A histidine that follows two consecutive prolines is the landmark of this site on a cupin type-2 domain-containing protein from Bacillota. Facing it is a helical minibinder of 75 residues. Every structure here is predicted, and every verdict on binding is computed from those structures rather than measured.

Target: MKLEKISDKIVYNENTISKRMLFNTGKVLNFMLNLKPGQGVPPHNHENSDMIIHVVSGDEGEVVTDGNRTMVTQGDVFHCDGIEMFSLTNTGKENMSCFVVLTPNPSQIYSKEF

Starting binder: GLTKEHKEIIAEVARELGKKLGMSEEEVKEAIRQLNAYFNVLLRRGMVKPEELIFDKVYKESAKLVPMYKIMLSQ

Structure prediction before any mutation:
Amino acid sequence: MKLEKISDKIVYNENTISKRMLFNTGKVLNFMLNLKPGQGVPPHNHENSDMIIHVVSGDEGEVVTDGNRTMVTQGDVFHCDGIEMFSLTNTGKENMSCFVVLTPNPSQIYSKEF
Amino acid sequence: GLTKEHKEIIAEVARELGKKLGMSEEEVKEAIRQLNAYFNVLLRRGMVKPEELIFDKVYKESAKLVPMYKIMLSQ
């Protein structure tokens, strides 16, 4: 059993997004995604993985999946199919932290080539 | 969808940006895959026309994305 504390992984960067690892196993990639207002992840997908995101804190985020907008806030949990082009932007005034799980671990597919 | 010409332009742009950013060959390959998927969505949604996907347009859009792809890949 391995234990991590989310509070140790809530770290914000001035000029770019923050990504802090919780667990990186052979099957699961789990990390905190930390976004100051205006920061976000670009459109991307993980063709062979499901993604689950829980908004741990933050007042407003914009999720785009294959061009469809959905607004999210603290407490929300959402799932993306790996083939969907996903982006998330912190459109609020507060810092946003998200708990992210990808399974299967996408780096497992490209581990030798990363 | 994307034509052969579009994919060749995307690959050329990704390799050029990858060189500037010091990306590995494996990182560039993944960036190409992500860019192909991205531009395919833009075409499918009618957000760009096929004739607009020339080198300059692809470079401008990709220059916004590829640095972030590098960050995401360097776990």
């Amino acid at each position: 059993m391995k234990l991590e504390k989310i509070s140790d992984k809530i770290v914000y960067n001035e000029n770019t997004i923050s990504k802090r690892m919780l667990f990186n196993t052979g099957k699961v990639l789990n990390f905190m995604l930390n976004l100051k207002p205006g920061q976000g992840v670009p459109p991307h997908n993980h063709e062979n993985s499901d993604m689950i995101i829980h908004v741990v804190s933050g007042d407003e985020g914009e999720v785009v999946t294959d061009g469809n907008r959905t607004m999210v806030t603290q407490g929300d949990v959402f799932h993306c199919d790996g083939i969907e082009m996903f982006s998330l932007t912190n459109t609020g005034k507060e810092n946003m932290s998200c708990f992210v799980v990808l399974t299967p671990n996408p780096s497992q597919i490209y581990s030798k080539e990363f | 969808g994307l034509t052969k010409e579009h994919k060749e332009i995307i690959a050329e742009v990704a390799r050029e940006l990858g060189k500037k950013l010091g990306m590995s060959e494996e990182e560039v390959k993944e960036a190409i895959r992500q860019l192909n998927a991205y531009f395919n969505v833009l075409l499918r949604r009618g957000m760009v026309k096929p004739e607009e996907l020339i080198f300059d347009k692809v470079y401008k859009e990709s220059a916004k994305l590829v640095p972030m792809y590098k960050i995401m890949l360097s776990q």

At the start, the binder's third helix lays Met68, Tyr69 and Met72 along that landmark, the target's Pro42, Pro43 and His44. From the binder's second helix, Arg33 and Gln34 hydrogen-bond to target Asn45, while Ala37 and Val41 rest on target Met85. This design is the current lead as we begin.

Problem: With Lys29 to Glu, Val41 to Leu and Gln75 to Trp, does the binder hold its target more tightly or more loosely?

Solution: Far more tightly, by prediction, and this variant becomes the current lead. Gln75 reached only target Lys19. Trp75 spreads across the target's Lys19, Arg20, Met21, Phe31, Glu113 and Phe114, and hydrogen-bonds to its Tyr110 backbone. Leu41 keeps valine's partners, and position 29 has no steady contact either way. The binder also shifts, bringing its Glu27 and Glu30 onto target Ile109 while its Arg33 lets go of target Asn45. The broad indole looks like the main contributor, though this variant alone cannot separate the substitutions.

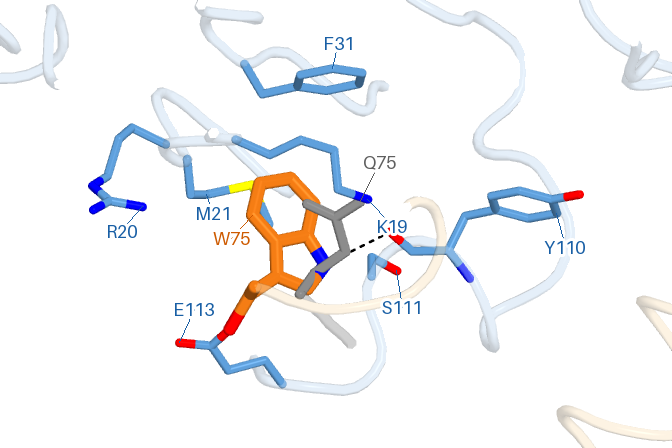
Gln75 to Trp, with the old binder laid onto the new pose, shows the old side chain in gray, the new in orange, and target residues including Lys19, Met21 and Phe31 in blue. Only one of the repeated predictions is pictured each time, with dashes for its possible hydrogen bonds; the text counts only contacts that most of the models share.

Problem: How do Glu27 to Ile, Gln34 to His and Leu41 to Lys look for binding?

Solution: Very poor; predicted binding deteriorates sharply, and no reliable pose emerges. In the current lead, Glu27 touches target Ile109, Gln34 hydrogen-bonds to target Asn45 and Tyr110, and Leu41 lies against target Asp66 and Met85. Histidine may miss the amide's bonds, and lysine may sit badly beside methionine, but the blame cannot be divided.

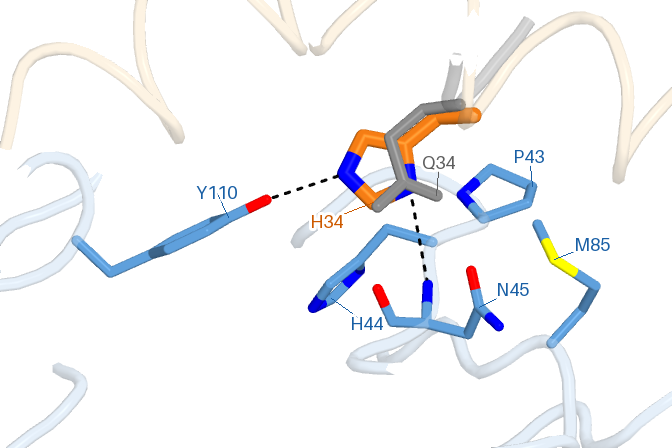
Gln34 to His is shown beside target His44, Asn45 and Tyr110.

Problem: Does binding survive Arg45 to His, Tyr69 to Asn and Leu73 to Tyr intact?

Solution: No, it is predicted to weaken greatly, and the binder cannot be placed with confidence. Arg45 and Tyr69 were bonding to the target backbone at Asp66 and Pro43 respectively, while Leu73 covered target Ile109 and Tyr110. Taking the Tyr69 ring off the target's prolines is one plausible cause among several.

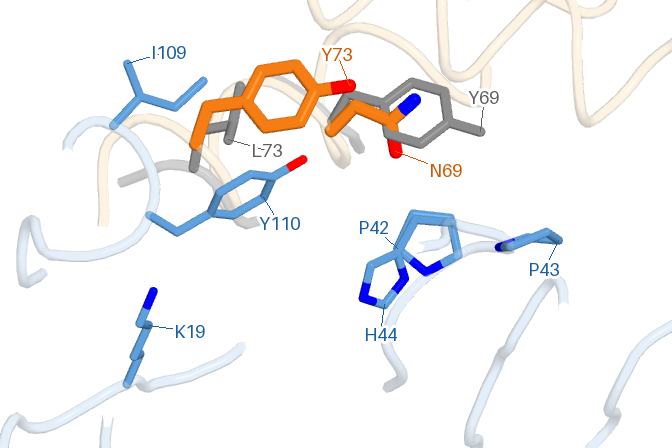
Leu73 to Tyr and Tyr69 to Asn appear with target Pro42, Pro43, Ile109 and Tyr110.

Problem: Would Leu73 to Phe strengthen the binder's grip?

Solution: Yes, it strengthens predicted binding, and the variant becomes the current lead. Phenylalanine meets the same target residues as leucine, Ile109 and Tyr110, so its flat ring presumably fits that hydrophobic patch better. Elsewhere, binder Arg33 regains hydrogen bonds to target Asn45 and forms a salt bridge with target Glu47, while some contacts lapse, including those to the target's Asp66 backbone and Gly67.

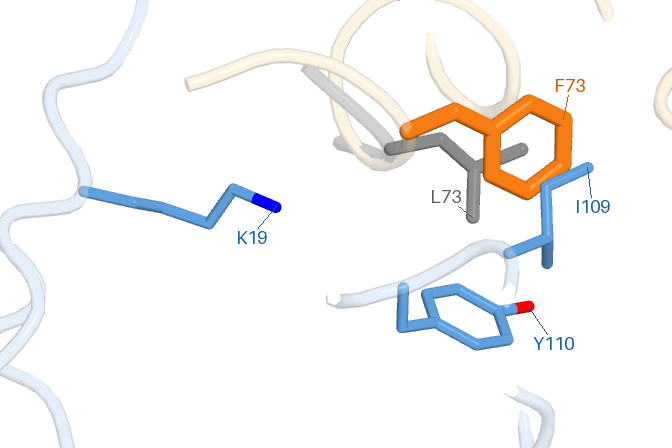
Leu73 to Phe is drawn with target Lys19, Ile109 and Tyr110.

Problem: Rank Met68 to Phe against the current lead: which binds more strongly?

Solution: The current lead, by a wide predicted margin. Both side chains rest on target Pro42, but in the variant the binder's Arg33 and Trp75 lose their bonds to the target backbone at Asn45 and Tyr110. New contacts, including a bond from Trp75 to target Lys112, do not compensate. A rigid ring here may nudge the whole interface out of register.

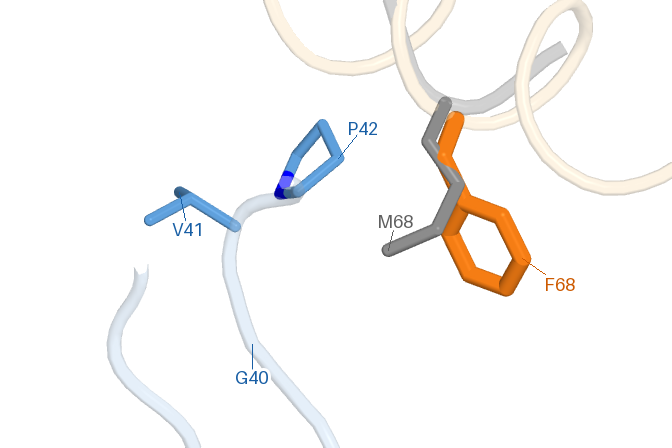
Met68 to Phe sits beside target Gly40, Val41 and Pro42.

Problem: A quick check on Ala37 to Glu: gain, loss, or wash?

Solution: A large predicted loss. Glutamate still touches target Met85, as alanine does, but brings a negative charge close to target Glu47. Repulsion is the likely explanation, although binder Trp75 also slips off target Phe114.

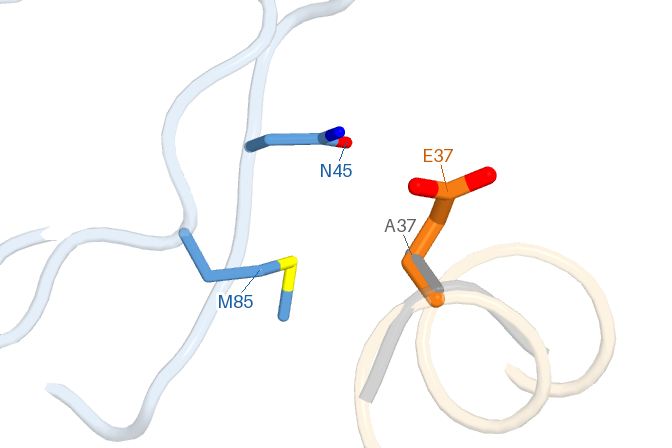
Ala37 to Glu is shown with target Asn45 and Met85.

Problem: Does a variant with Glu26 to Tyr, Leu65 to Ile and Met72 to Tyr bind more tightly or more loosely than the current lead?

Solution: Much more loosely, the prediction says. Tyr26 gives up glutamate's salt bridge to target Lys112 and its contact with target Ile109, while position 65 still only grazes the prolines. Tyr72 gains a hydrogen bond to target His44, but loses the backbone bond to target Lys19 and the contact with target Tyr110. Binder Arg33 also releases target Asn45. Either the lost charge pair or the added bulk could be responsible.

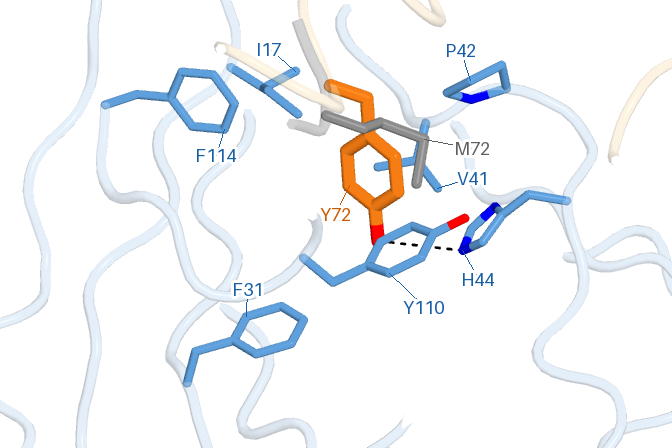
Met72 to Tyr appears among target Val41, Pro42, His44 and Tyr110.

Problem: How does Phe73 to Ile look for binding?

Solution: Poor; computed binding falls steeply. Isoleucine still touches target Ile109 and Tyr110, so the contacts alone do not explain it. Since leucine also trails phenylalanine, the patch seems to reward a particular shape beyond mere hydrophobicity.

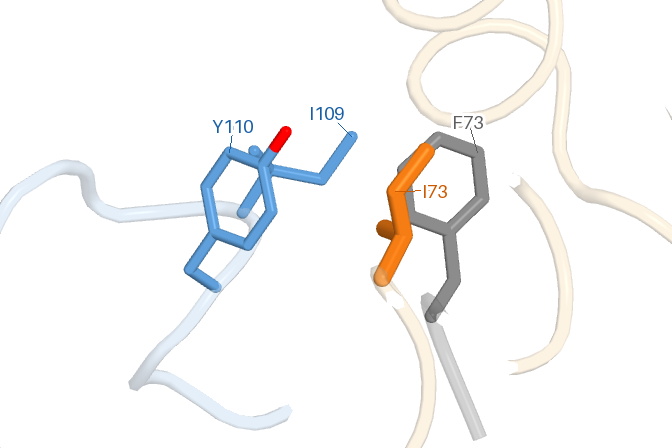
Phe73 to Ile faces target Ile109 and Tyr110.

Problem: Does binding come through Trp75 to Tyr intact?

Solution: No, it is expected to weaken. Tyrosine keeps the target's Lys19, Arg20, Met21 and Phe31 and the bond to its Tyr110 backbone, but trades target Phe114 for Ser111 and Lys112. Binder Ser74 also loses its backbone bond to target Lys19. The smaller ring appears to be only a partial stand-in for the indole.

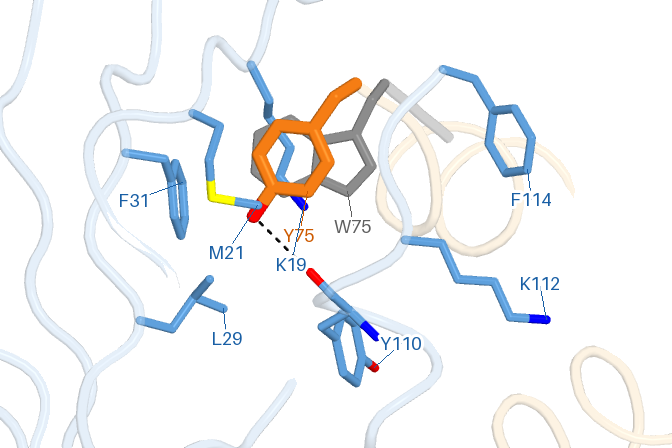
Trp75 to Tyr is drawn with target Lys19, Met21, Phe31, Tyr110 and Phe114.

Problem: Would Arg44 to Lys, Tyr69 to Gln and Trp75 to Gln tighten the hold on the target?

Solution: No, the modelled grip is far weaker, with no trustworthy pose. Arg44 only brushed target Asp66, whereas Tyr69 covered target Pro42 and Trp75 lay against target Met21 and Phe31. Suspicion therefore falls on the loss of the aromatic rings, though neither is tested alone here.

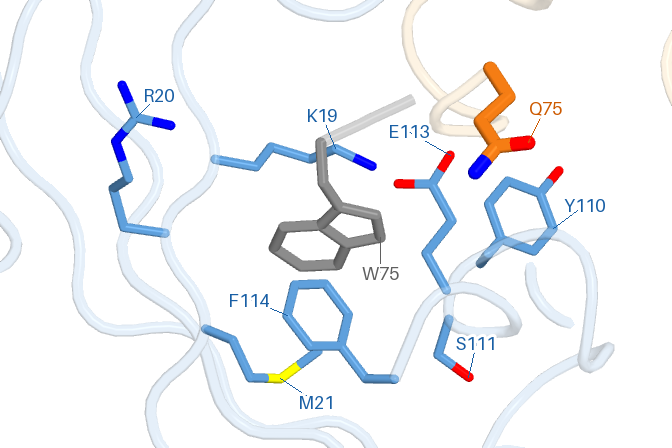
Trp75 to Gln, with the variant laid onto the earlier design's pose, is shown near target Lys19, Met21, Tyr110 and Phe114.

Problem: Which binds more strongly, the Leu65 to Ser variant or the current lead?

Solution: The current lead is predicted to be far stronger. Leucine merely skims target Pro42 and Pro43, and serine makes no lasting contact. Binder Met72 does leave target Tyr110, but these changes hardly account for so large a drop. Perhaps leucine supports the binder's own helix packing.

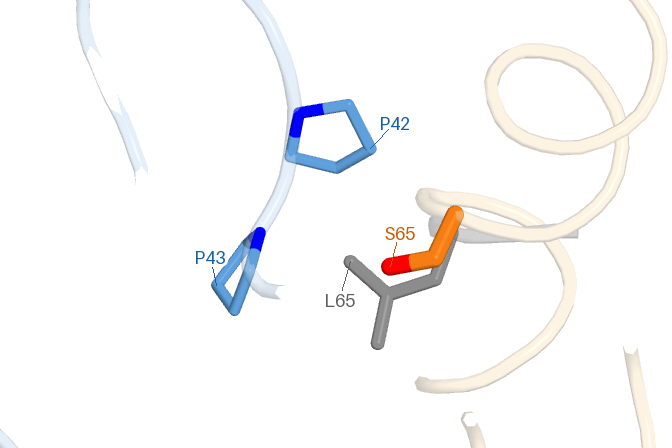
Leu65 to Ser appears beside target Pro42 and Pro43.

Problem: Trp75 to Gln on its own: gain, loss, or wash?

Solution: A heavy loss in predicted binding. Glutamine only grazes target Lys112 and Glu113, abandoning the surface that tryptophan covered, and binder Ser74 loses its bond to target Lys19. This reversal isolates position 75, and supports the inference that tryptophan drives much of the first variant's gain.

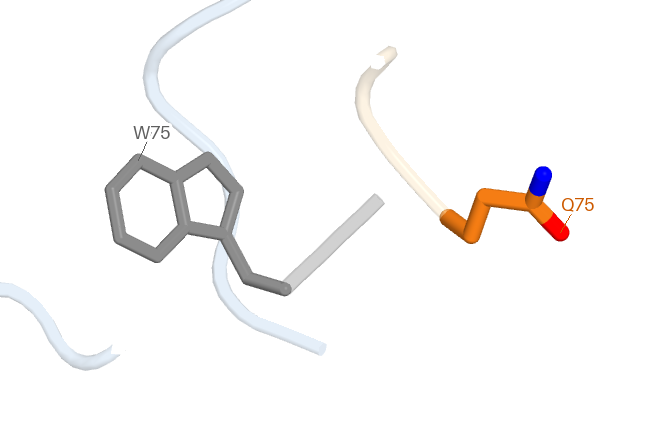
Trp75 to Gln is shown with the old binder laid onto the new pose and no target residue close enough to draw.

Problem: Can you tell me whether Tyr69 to Trp makes binding tighter or looser?

Solution: Far looser, as modelled. Tryptophan keeps tyrosine's contact with target Pro42 and its bond to the target's Pro43 backbone. However, binder Glu27 leaves target Ile109, binder Ile71 leaves target Thr16, and binder Met72 loses its bond to target Lys19. The larger ring may prop the surfaces apart.

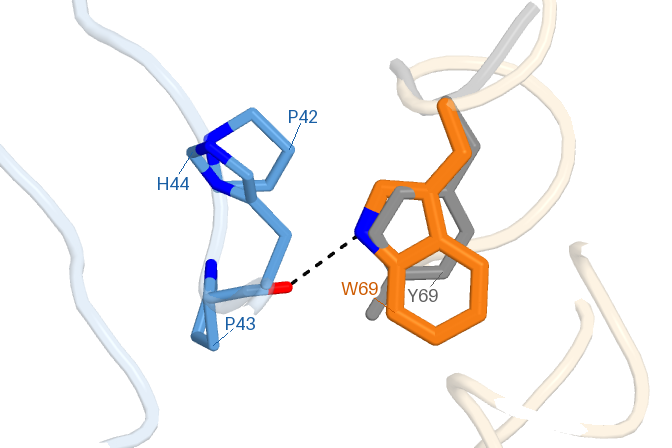
Tyr69 to Trp is drawn against target Pro42, Pro43 and His44.

Problem: What is the outlook for Glu30 to Thr, Arg33 to Thr and Trp75 to Met?

Solution: Poor; predicted binding deteriorates greatly. Neither threonine keeps a steady contact, so Glu30's hydrogen bond to target Tyr110 disappears along with Arg33's links to target Asn45 and Glu47. Met75 settles by the target's Ile17, Ser18 and Lys19, away from most of tryptophan's partners. Each loss could contribute.

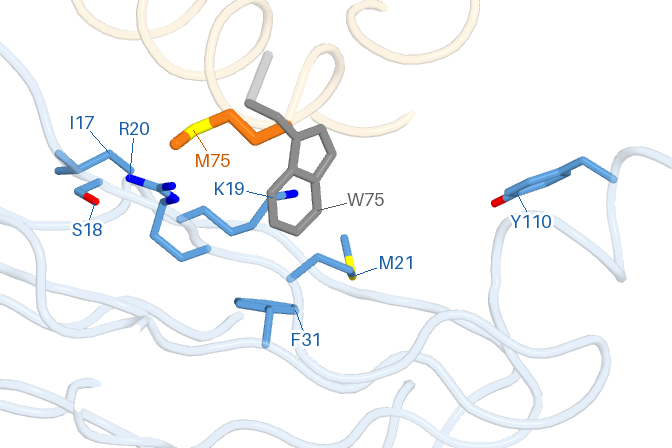
Trp75 to Met appears with target Ile17, Ser18, Lys19, Met21 and Phe31.

Problem: Does binding survive Tyr69 to Met?

Solution: No, it weakens drastically in the prediction, leaving no dependable pose. Tyrosine both lies on target Pro42 and hydrogen-bonds to the target's Pro43 backbone. Methionine has neither ring nor hydroxyl, and tryptophan fares badly despite keeping both contacts, so this position seems to need tyrosine's size as well as its chemistry.

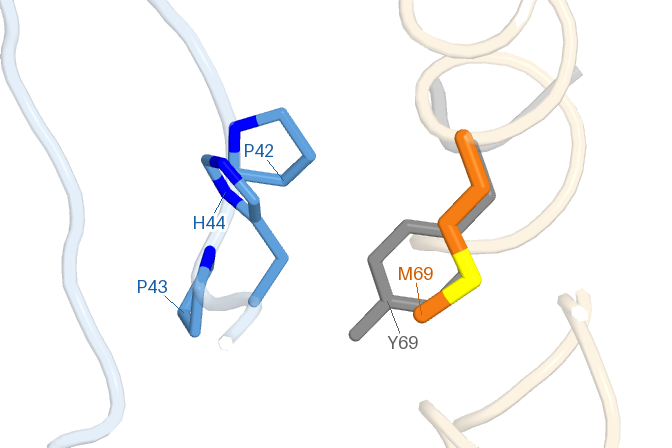
Tyr69 to Met is shown beside target Pro42, Pro43 and His44.

Problem: Would Ile71 to Met strengthen the grip?

Solution: No, predicted binding stays roughly where it was, and the current lead keeps isoleucine. Both side chains lie against target Thr16 and Ile17, suggesting that this spot accepts more than one hydrophobic shape. A regained bond from binder Arg45 to the target's Asp66 backbone brings no evident benefit.

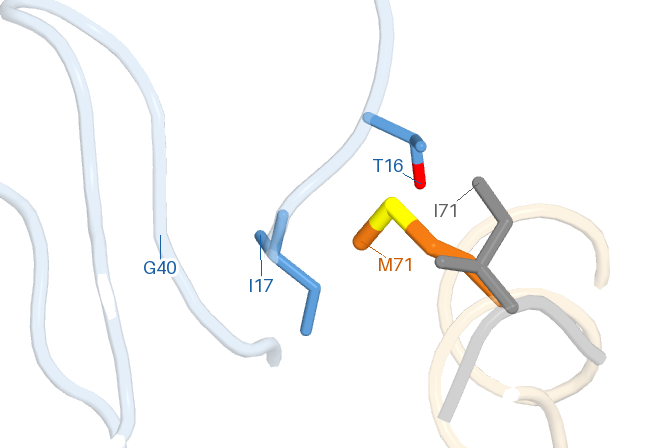
Ile71 to Met sits near target Thr16, Ile17 and Gly40.

Problem: Set Met72 to Asn against the current lead: which holds the target better?

Solution: The current lead is expected to bind more strongly. Asparagine preserves the backbone bond to target Lys19 and the contact with target Pro42, but no longer reaches the target's His44 or Tyr110. Binder Trp75 also loses target Phe114. Methionine's long, flexible chain probably spans a gap that a short amide cannot.

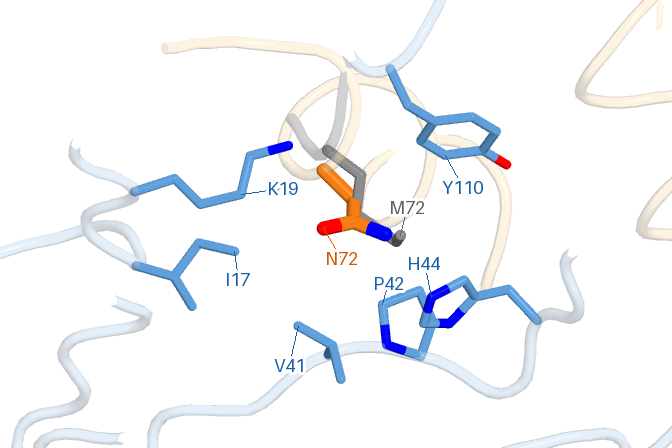
Met72 to Asn is drawn among target Lys19, Pro42, His44 and Tyr110.

Problem: A quick call on Gln34 to Tyr: gain, loss, or wash?

Solution: A large computed loss, and the binder's placement becomes uncertain. Glutamine lies against target His44 while bonding to the target's Asn45 backbone and to its Tyr110. A bulky ring probably cannot reproduce that arrangement, which would also fit the earlier variant carrying histidine here.

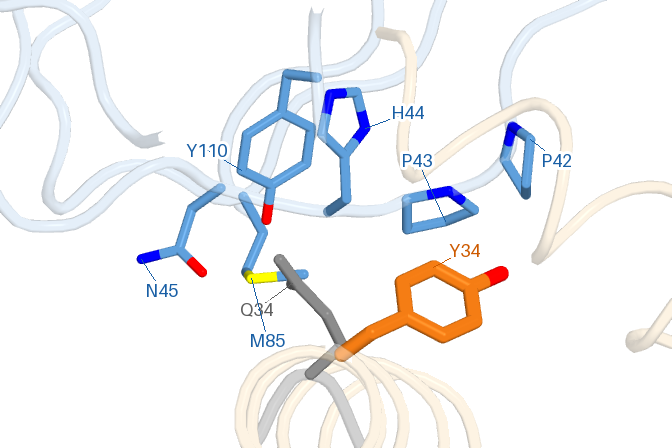
Gln34 to Tyr appears with target His44, Asn45, Met85 and Tyr110.

The best design overall carries Lys29 to Glu, Val41 to Leu, Leu73 to Phe and Gln75 to Trp. Its interface is confidently modelled, and it is predicted to bind far better than the starting design.

Final binder: GLTKEHKEIIAEVARELGKKLGMSEEEVEEAIRQLNAYFNLLLRRGMVKPEELIFDKVYKESAKLVPMYKIMFSW

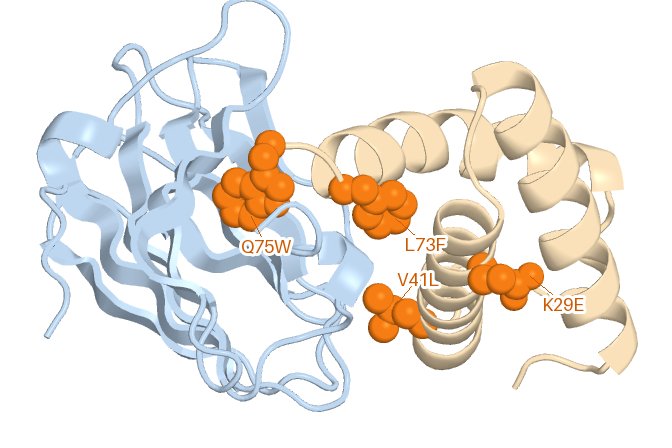
The whole final complex shows the target in pale blue and the binder in pale orange, with side chains that differ from the start as orange spheres.

So what does this target want from a binder? Along the third helix and the tail, the predictions favor aromatics matched to their places: tryptophan at 75 against target Lys19, Met21 and Phe31, phenylalanine at 73 on target Ile109 and Tyr110, and tyrosine at 69 on the prolines. Around them, they favor flexible methionines at 68 and 72 and leucine at 65, while 71 accepts isoleucine or methionine.

On the second helix, they favor glutamine at 34 for its hydrogen bonds and a small, neutral alanine at 37. The binder's Glu26, Glu30 and Arg33 complement the target's Lys112, Tyr110 and Glu47 respectively and look worth keeping, though none is tested alone.

The predictions argue against a negative charge near target Glu47, short polar side chains at binder positions 65 and 72, and giving up the rings at 69, 73 or 75. They also warn against adding bulk indiscriminately, since tyrosine at 34, phenylalanine at 68 and tryptophan at 69 each cost the binder much of its predicted grip.